Biochemist: A tryptophan lies in a loop at the binding site of our target, a phage protein from bacteria.

The target sequence is: MRIWVKMFESNHMIKDLTIEDYSSDTRTHKVYNALEKACVEFDLQKPIWLESTIADFKRTGKTRFTRDCFIEDISFDYLEFHVIEEDY

The starting design, a 77-residue minibinder, is: NILEKEVEELLSKLSESDKKLFAEEAKIIKKYVRRKLKKRGIDSPEVFKQESLFYMKIGLTFLVYEAELDEERAKNQ

The predicted pose of the binder on its target:
Amino acid sequence: MRIWVKMFESNHMIKDLTIEDYSSDTRTHKVYNALEKACVEFDLQKPIWLESTIADFKRTGKTRFTRDCFIEDISFDYLEFHVIEEDY
Amino acid sequence: NILEKEVEELLSKLSESDKKLFAEEAKIIKKYVRRKLKKRGIDSPEVFKQESLFYMKIGLTFLVYEAELDEERAKNQ
């Protein structure tokens, strides 16, 4: 599984990270672990999954964690979280 | 409390591994709710409990959905 995490500010990608996970973990654990790893790398508290965040992720494998997902105020607009390669 | 019962039911559908994953997520949800309520000037244990259960239900519904997909994929492998 490969997940591309992008930080956007004013329609510009200011940071990104690709997380690869070929372990025997379930998709669920890989998704949550990837978000945690990206937040550690970007020095962020983990955002929560809101109803709209989940709905977009279910539909497209891509979602945006906007300001209302974060505990603290963020300096950027959103994190994009995109599964670009699924497991079989 | 209907919401509390719904949360318990969803939690019972998870594996022990997924329960541990959710336990960490629940900590984040509680911090989020505390900050949200602090910004609104609300200091009520009852409101905190109801708001926490609301977001926990959303997260658990997602985890149960994902767990069911993982089982379905395993059957097709």

How do they meet?

Structural biologist: The binder uses its second and third helices. From helix 3, F62 rests against that tryptophan, W49, and the target's Y32, I54 and F57. From helix 2, the binder's own Y32 lies against target I48 and D68 through I71. All structures here are computed, and every effect on binding comes from a calculated assessment of the interface, not from measurement.

Biochemist: What does K19→R do in the binder's helix 2?

Structural biologist: Predicted binding is unchanged. Neither lysine nor arginine keeps in touch with the target, so the starting design remains the incumbent, our best so far.

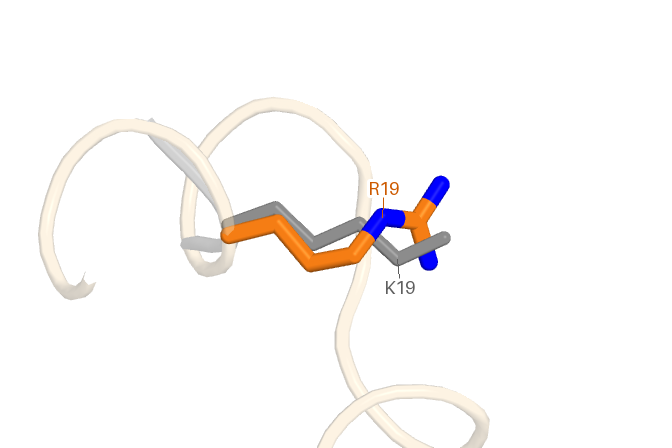
K19→R, with no target residue near enough to draw; close-ups show old side chains in gray, new ones in orange and target residues in blue. Here and below, any dashes link polar atoms that lie close in one sampled model; the text follows the consensus of the predictions, so the two can differ.

Biochemist: And I28→T in helix 2, with Y65→E in helix 3?

Structural biologist: Predicted binding is improved, making this variant the incumbent. Threonine touches target K46 as isoleucine does. Where tyrosine simply leans on target K58, glutamate forms a salt bridge, and binder F62 also reaches that lysine. Pairing opposite charges plausibly helps, but neither replacement can take the credit alone.

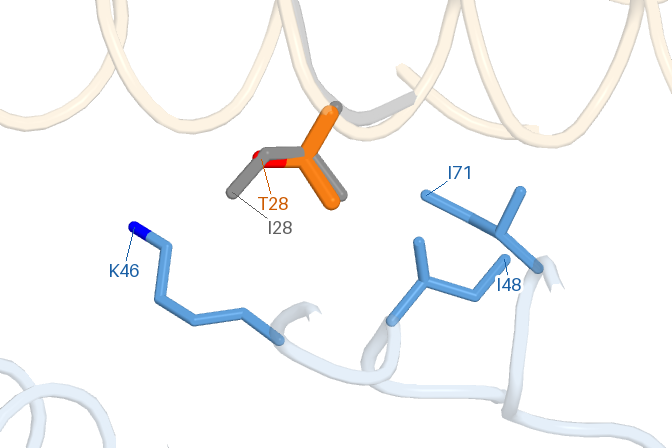
I28→T beside target K46, I48 and I71.

Biochemist: How about D18→N in helix 2, with E65→I?

Structural biologist: The prediction is level with the incumbent, which stays. Asparagine preserves aspartate's hydrogen bond to target H29, so that bond seems not to need a charge. Isoleucine gives up the salt bridge and only grazes target K58, which casts doubt on the bridge's importance.

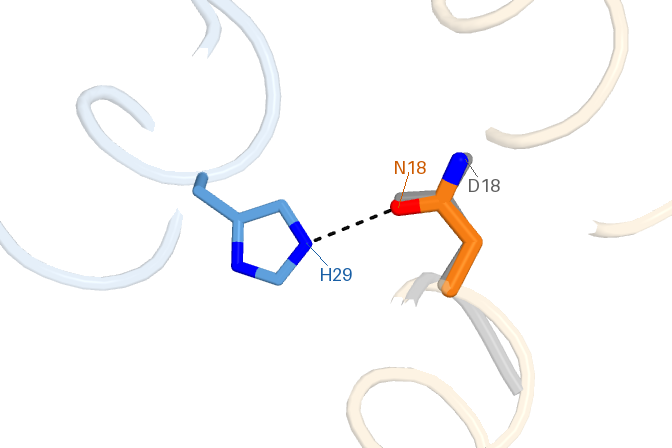
D18→N beside target H29.

Biochemist: What happens with R73→Q in helix 3?

Structural biologist: It is predicted to destabilize the complex and is dropped. Arginine sits near target R27, positive beside positive, while glutamine makes no lasting contact. Removing a repulsion ought to help, so the contacts don't explain this result.

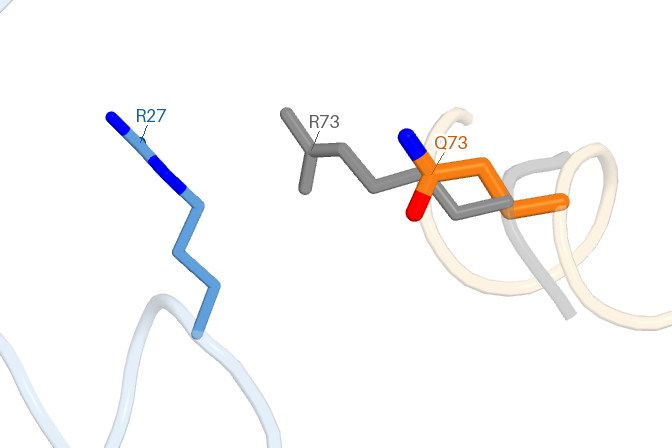
R73→Q near target R27.

Biochemist: And L21→A with K39→F, both in helix 2?

Structural biologist: That variant comes out far behind in the prediction and is discarded. Leucine covers target H29 and Y32, but alanine reaches only Y32. Phenylalanine loses lysine's salt bridge to target D73 and finds no substitute. Binder F62 also parts from target Y32 and W49. Lost packing and lost charge pairing could both contribute.

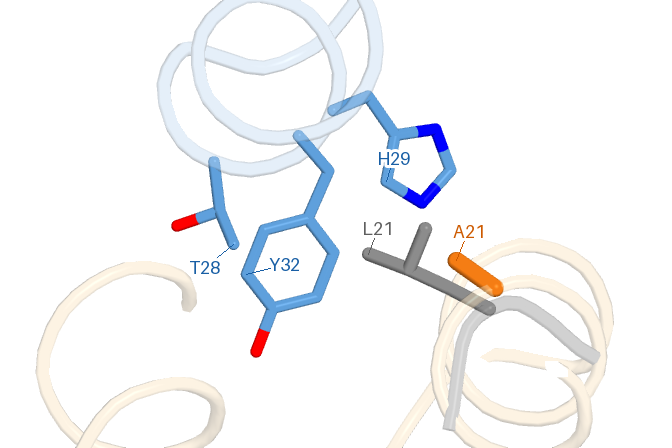
L21→A beside target T28, H29 and Y32.

Biochemist: What about K75→A in helix 3?

Structural biologist: There is no real change in predicted binding, and the incumbent stands. Neither side chain engages the target, so trimming this one removes nothing from the interface.

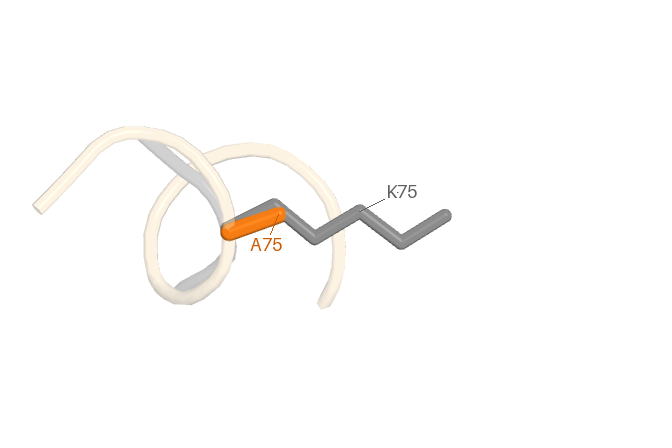
K75→A, with no target residue close enough to show.

Biochemist: Suppose we take L21→M together with L63→M in helix 3.

Structural biologist: Predicted binding holds steady, so both leucines stay. The methionines retain the old contacts, with target H29 and Y32 from position 21 and with target Y32 from position 63, and each also reaches target T28. Flexible hydrophobic chains seem to fit here without offering more.

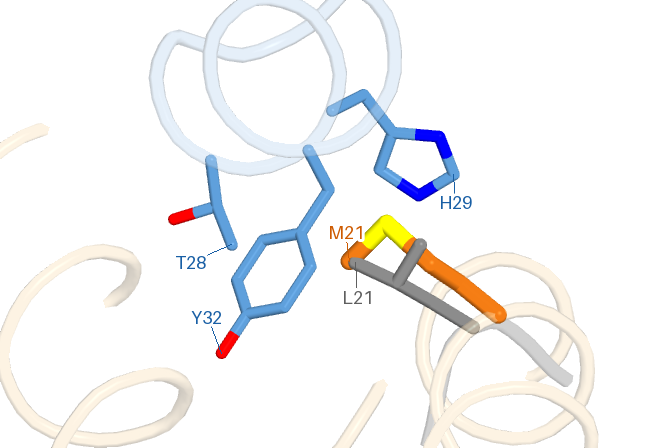
L21→M against target T28, H29 and Y32.

Biochemist: What does E66→M do in helix 3?

Structural biologist: It is predicted to stabilize the complex and joins the incumbent. Glutamate forms a salt bridge with target R27 and touches target T28. Methionine surrenders the bridge, keeps the T28 contact and reaches target V31. I infer that covering this nonpolar valine can be worth at least as much as the charge pair.

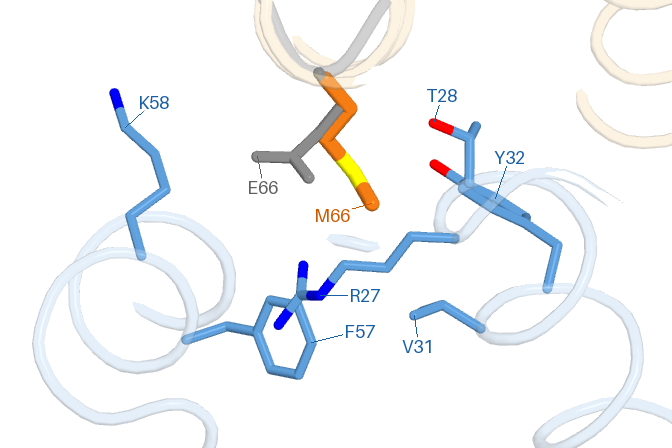
E66→M among target R27, T28, V31 and Y32.

Biochemist: And the reversal, M66→E, combined with D18→N?

Structural biologist: The prediction is about even, and the incumbent is kept. Asparagine again hydrogen-bonds to target H29. Glutamate loses target V31 but recovers the bridge to target R27, and its backbone hydrogen-bonds to target T28. That may compensate, so methionine's advantage is not assured in every setting.

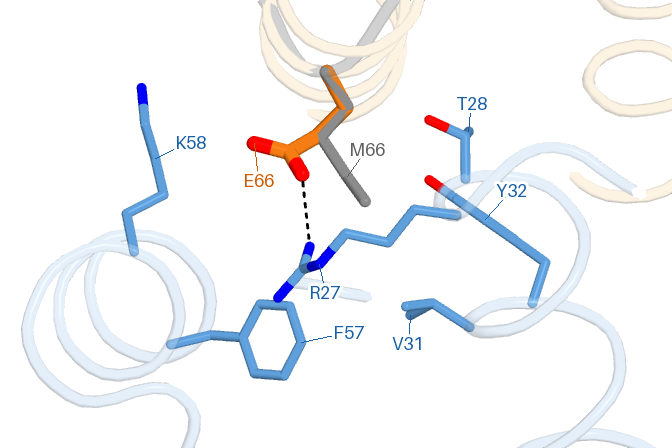
M66→E among target R27, T28, V31 and Y32.

Biochemist: How does I29→F fare with K39→E, both in helix 2?

Structural biologist: Predicted binding is reduced, and neither is retained. Phenylalanine settles against target I48, which isoleucine only brushes. Glutamate, however, turns the salt bridge with target D73 into a meeting of negative charges. Both variants that remove binder K39 fall behind, which implicates it, though each carries another replacement.

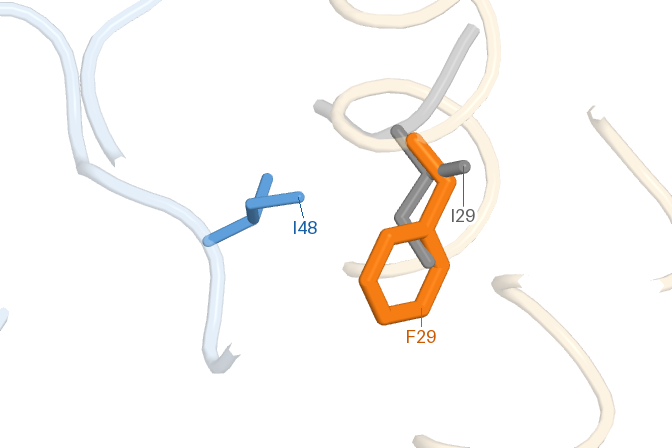
I29→F beside target I48.

Biochemist: What about two tyrosines, E25→Y in helix 2 and E65→Y?

Structural biologist: They leave predicted binding about where it is, so the incumbent stays. Binder E25 touches target Y32, while tyrosine there adds target I48 and W49, with a hydrogen bond to the W49 backbone. The other tyrosine trades the bridge to target K58 for simple packing. The effects may cancel, or both may be small.

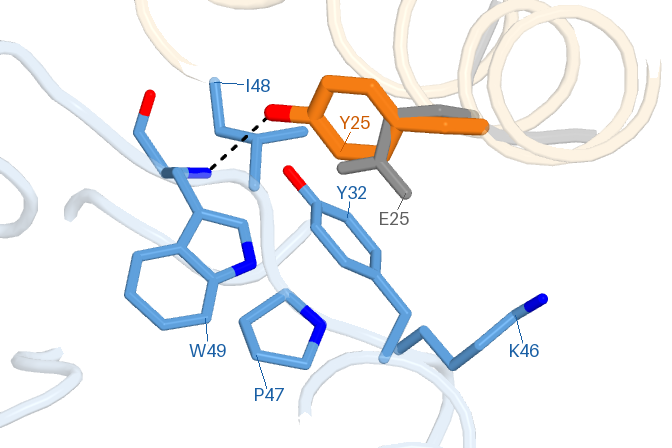
E25→Y among target Y32, I48 and W49.

Biochemist: And R35→I in helix 2, with I58→V in helix 3?

Structural biologist: The variant ties with the incumbent in the prediction and is set aside. Isoleucine keeps arginine's contact with target I71 but loses the salt bridge to target E72. Valine still touches target E51. New hydrogen bonds, from binder K31 to target Q45 and binder K36 to the target's F70 backbone, may offset the lost bridge.

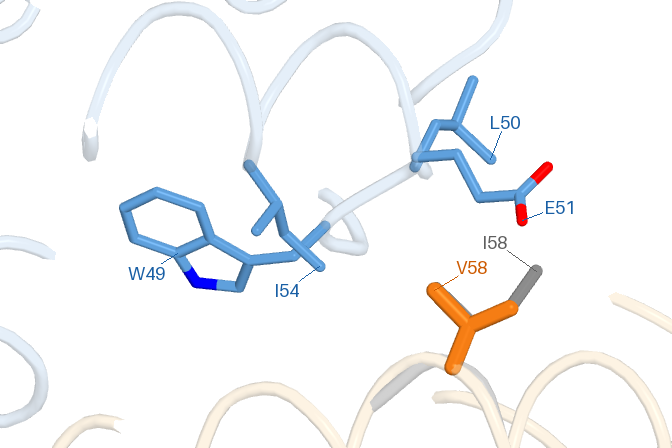
I58→V near target W49, L50, E51 and I54.

Biochemist: What does I58→M do alone?

Structural biologist: Predicted binding is essentially the same, and isoleucine stays. The longer methionine extends beyond target E51 to L50 and I54, so touching more of the target does not automatically bring a gain.

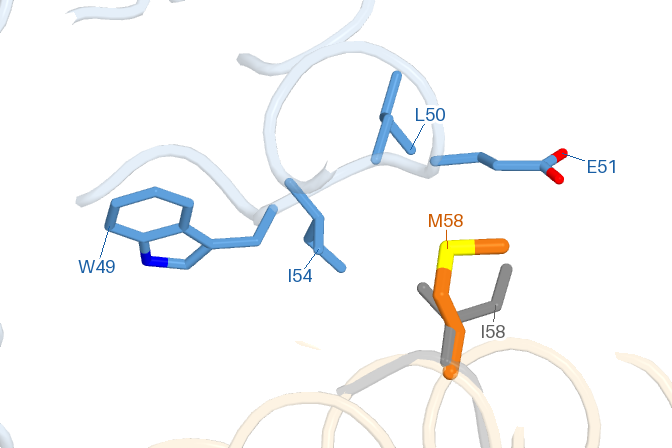
I58→M near target L50, E51 and I54.

Biochemist: How about K31→V and R35→M in helix 2?

Structural biologist: The pair is neutral in the prediction and isn't adopted. Lysine only skims target Q45 and I71, whereas valine rests on I71. Methionine holds arginine's contact with that isoleucine while losing the bridge to target E72. Again the bridge looks dispensable when nonpolar contact remains.

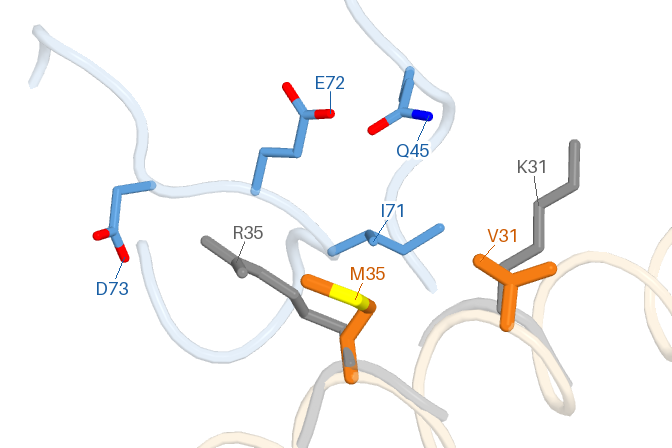
R35→M and K31→V near target Q45, I71 and E72.

Biochemist: And the binder's T28→S with R73→Y?

Structural biologist: Predicted binding is unchanged, as is the incumbent. Serine, a methyl group smaller, loosens the contact with target K46. Tyrosine leaves the vicinity of target R27 and lies against target Y88. That contact, which glutamine lacks, might explain why arginine can be spared here.

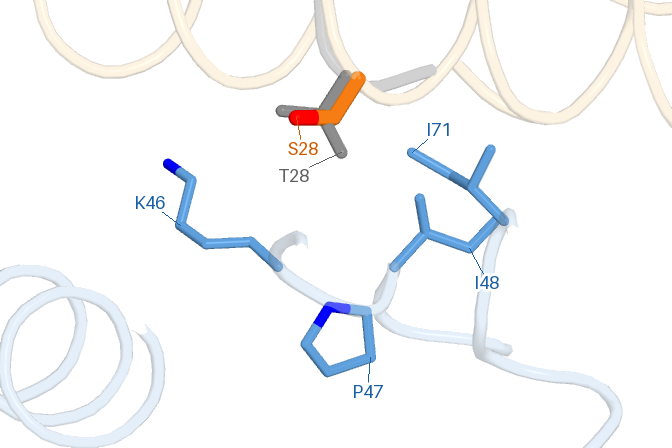
T28→S near target K46, I48 and I71.

Biochemist: What of T28→I with R40→A, both in the binder's helix 2?

Structural biologist: They make no appreciable predicted difference, so neither is kept. Isoleucine meets target K46 just as threonine does, binder E25 gains a bridge to that lysine, and position 40 holds no target contact either way. Threonine's own share of the earlier gain remains uncertain.

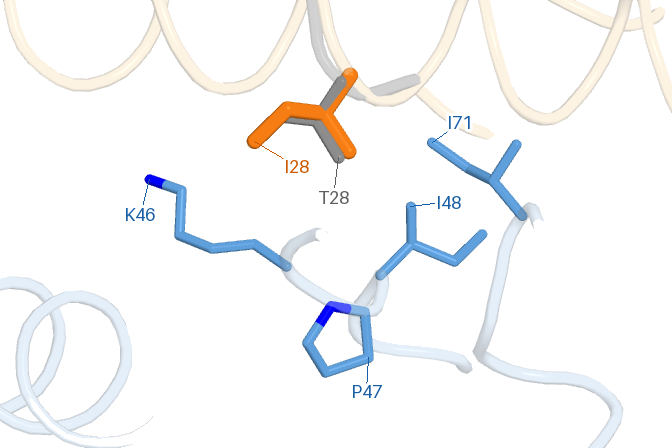
T28→I near target K46, I48 and I71.

Biochemist: And S17→L in helix 2, with I58→L?

Structural biologist: The prediction matches the incumbent, which remains. At 17, serine's hydrogen bond to target H29 gives way to nonpolar contact; a histidine ring can accept either. At 58, leucine adds target L50 and I54 to E51, as methionine does.

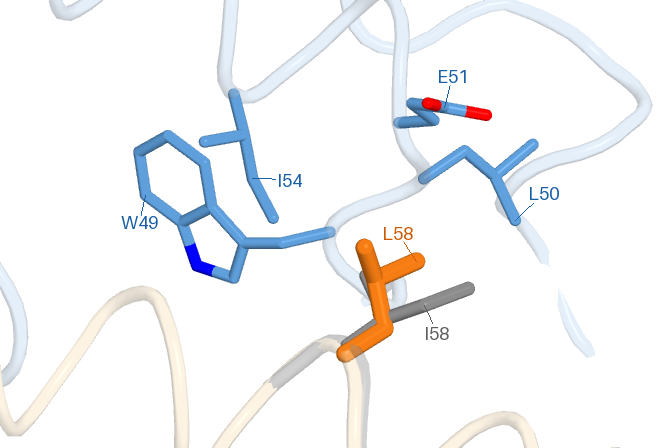
I58→L near target L50, E51 and I54.

Biochemist: What happens with R35→E and F62→Y?

Structural biologist: The variant comes out behind in the prediction and is dropped. Glutamate still touches target I71 but cannot bridge to target E72. Tyrosine keeps target I54 and meets K58, yet loses Y32, W49 and F57. Its hydroxyl may suit that hydrophobic patch poorly. Other replacements at 35 are tolerated, so I suspect position 62, though the charge reversal could also hurt.

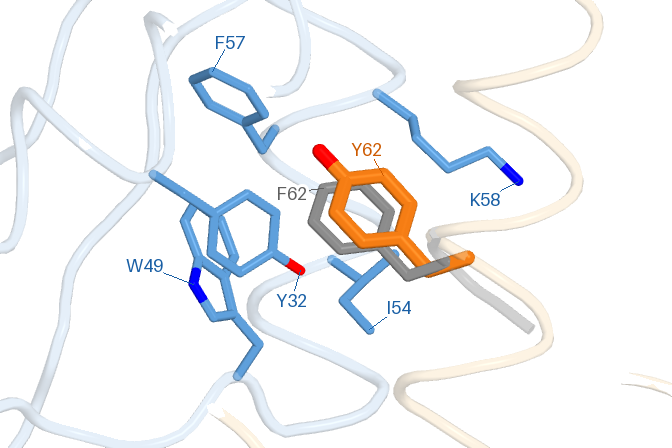
F62→Y among target Y32, W49, I54, F57 and K58.

Biochemist: And F62→L with A67→V, both in helix 3?

Structural biologist: Together they are predicted to destabilize the complex, so the incumbent stands. Valine makes fuller contact with target T28 than alanine does. Leucine retains target W49 and I54 but loses Y32 and F57. It probably cannot span the patch as the phenyl ring does, although the effect isn't isolated.

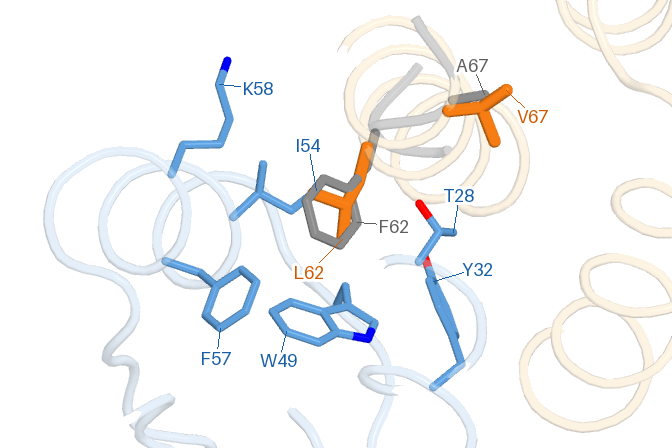
F62→L and A67→V near target T28, Y32, W49, I54 and F57.

Biochemist: Which design is best overall?

Structural biologist: The one carrying I28→T, Y65→E and E66→M. It comes out far ahead of the start in the prediction, with a confidently modelled interface.

Its sequence is: NILEKEVEELLSKLSESDKKLFAEEAKTIKKYVRRKLKKRGIDSPEVFKQESLFYMKIGLTFLVEMAELDEERAKNQ

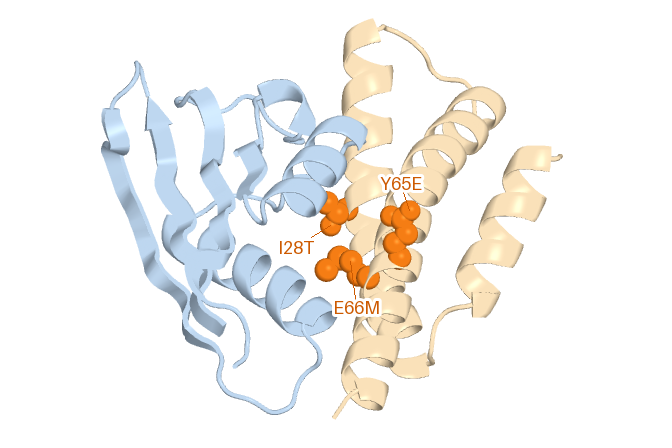
The final complex, with the target in pale blue, the binder in pale orange and side chains differing from the start as orange spheres.

Biochemist: So what does this target want from a binder?

Structural biologist: The predictions favor a hydrophobic center: phenylalanine at binder position 62 against target Y32, W49, I54 and F57, leucine or methionine at 21 and 63 beside target Y32, and methionine at 66 reaching target V31, though glutamate can compete there. Binder Y32 and Y55 line the target's loops and D70 hydrogen-bonds to target T26 and T28, but no variant tests them.

Around that center, the predictions favor lysine at 39 facing target D73, and threonine at 28 combined with glutamate at 65, though neither of those two looks indispensable. Position 18 keeps its hydrogen bond to target H29 with aspartate or asparagine, while 35 and 58 accept several aliphatic side chains.

They disfavor glutamine at 73 and, judging only from paired replacements, shrinking 21 to alanine, removing or reversing the charge at 39, and giving up the phenylalanine at 62.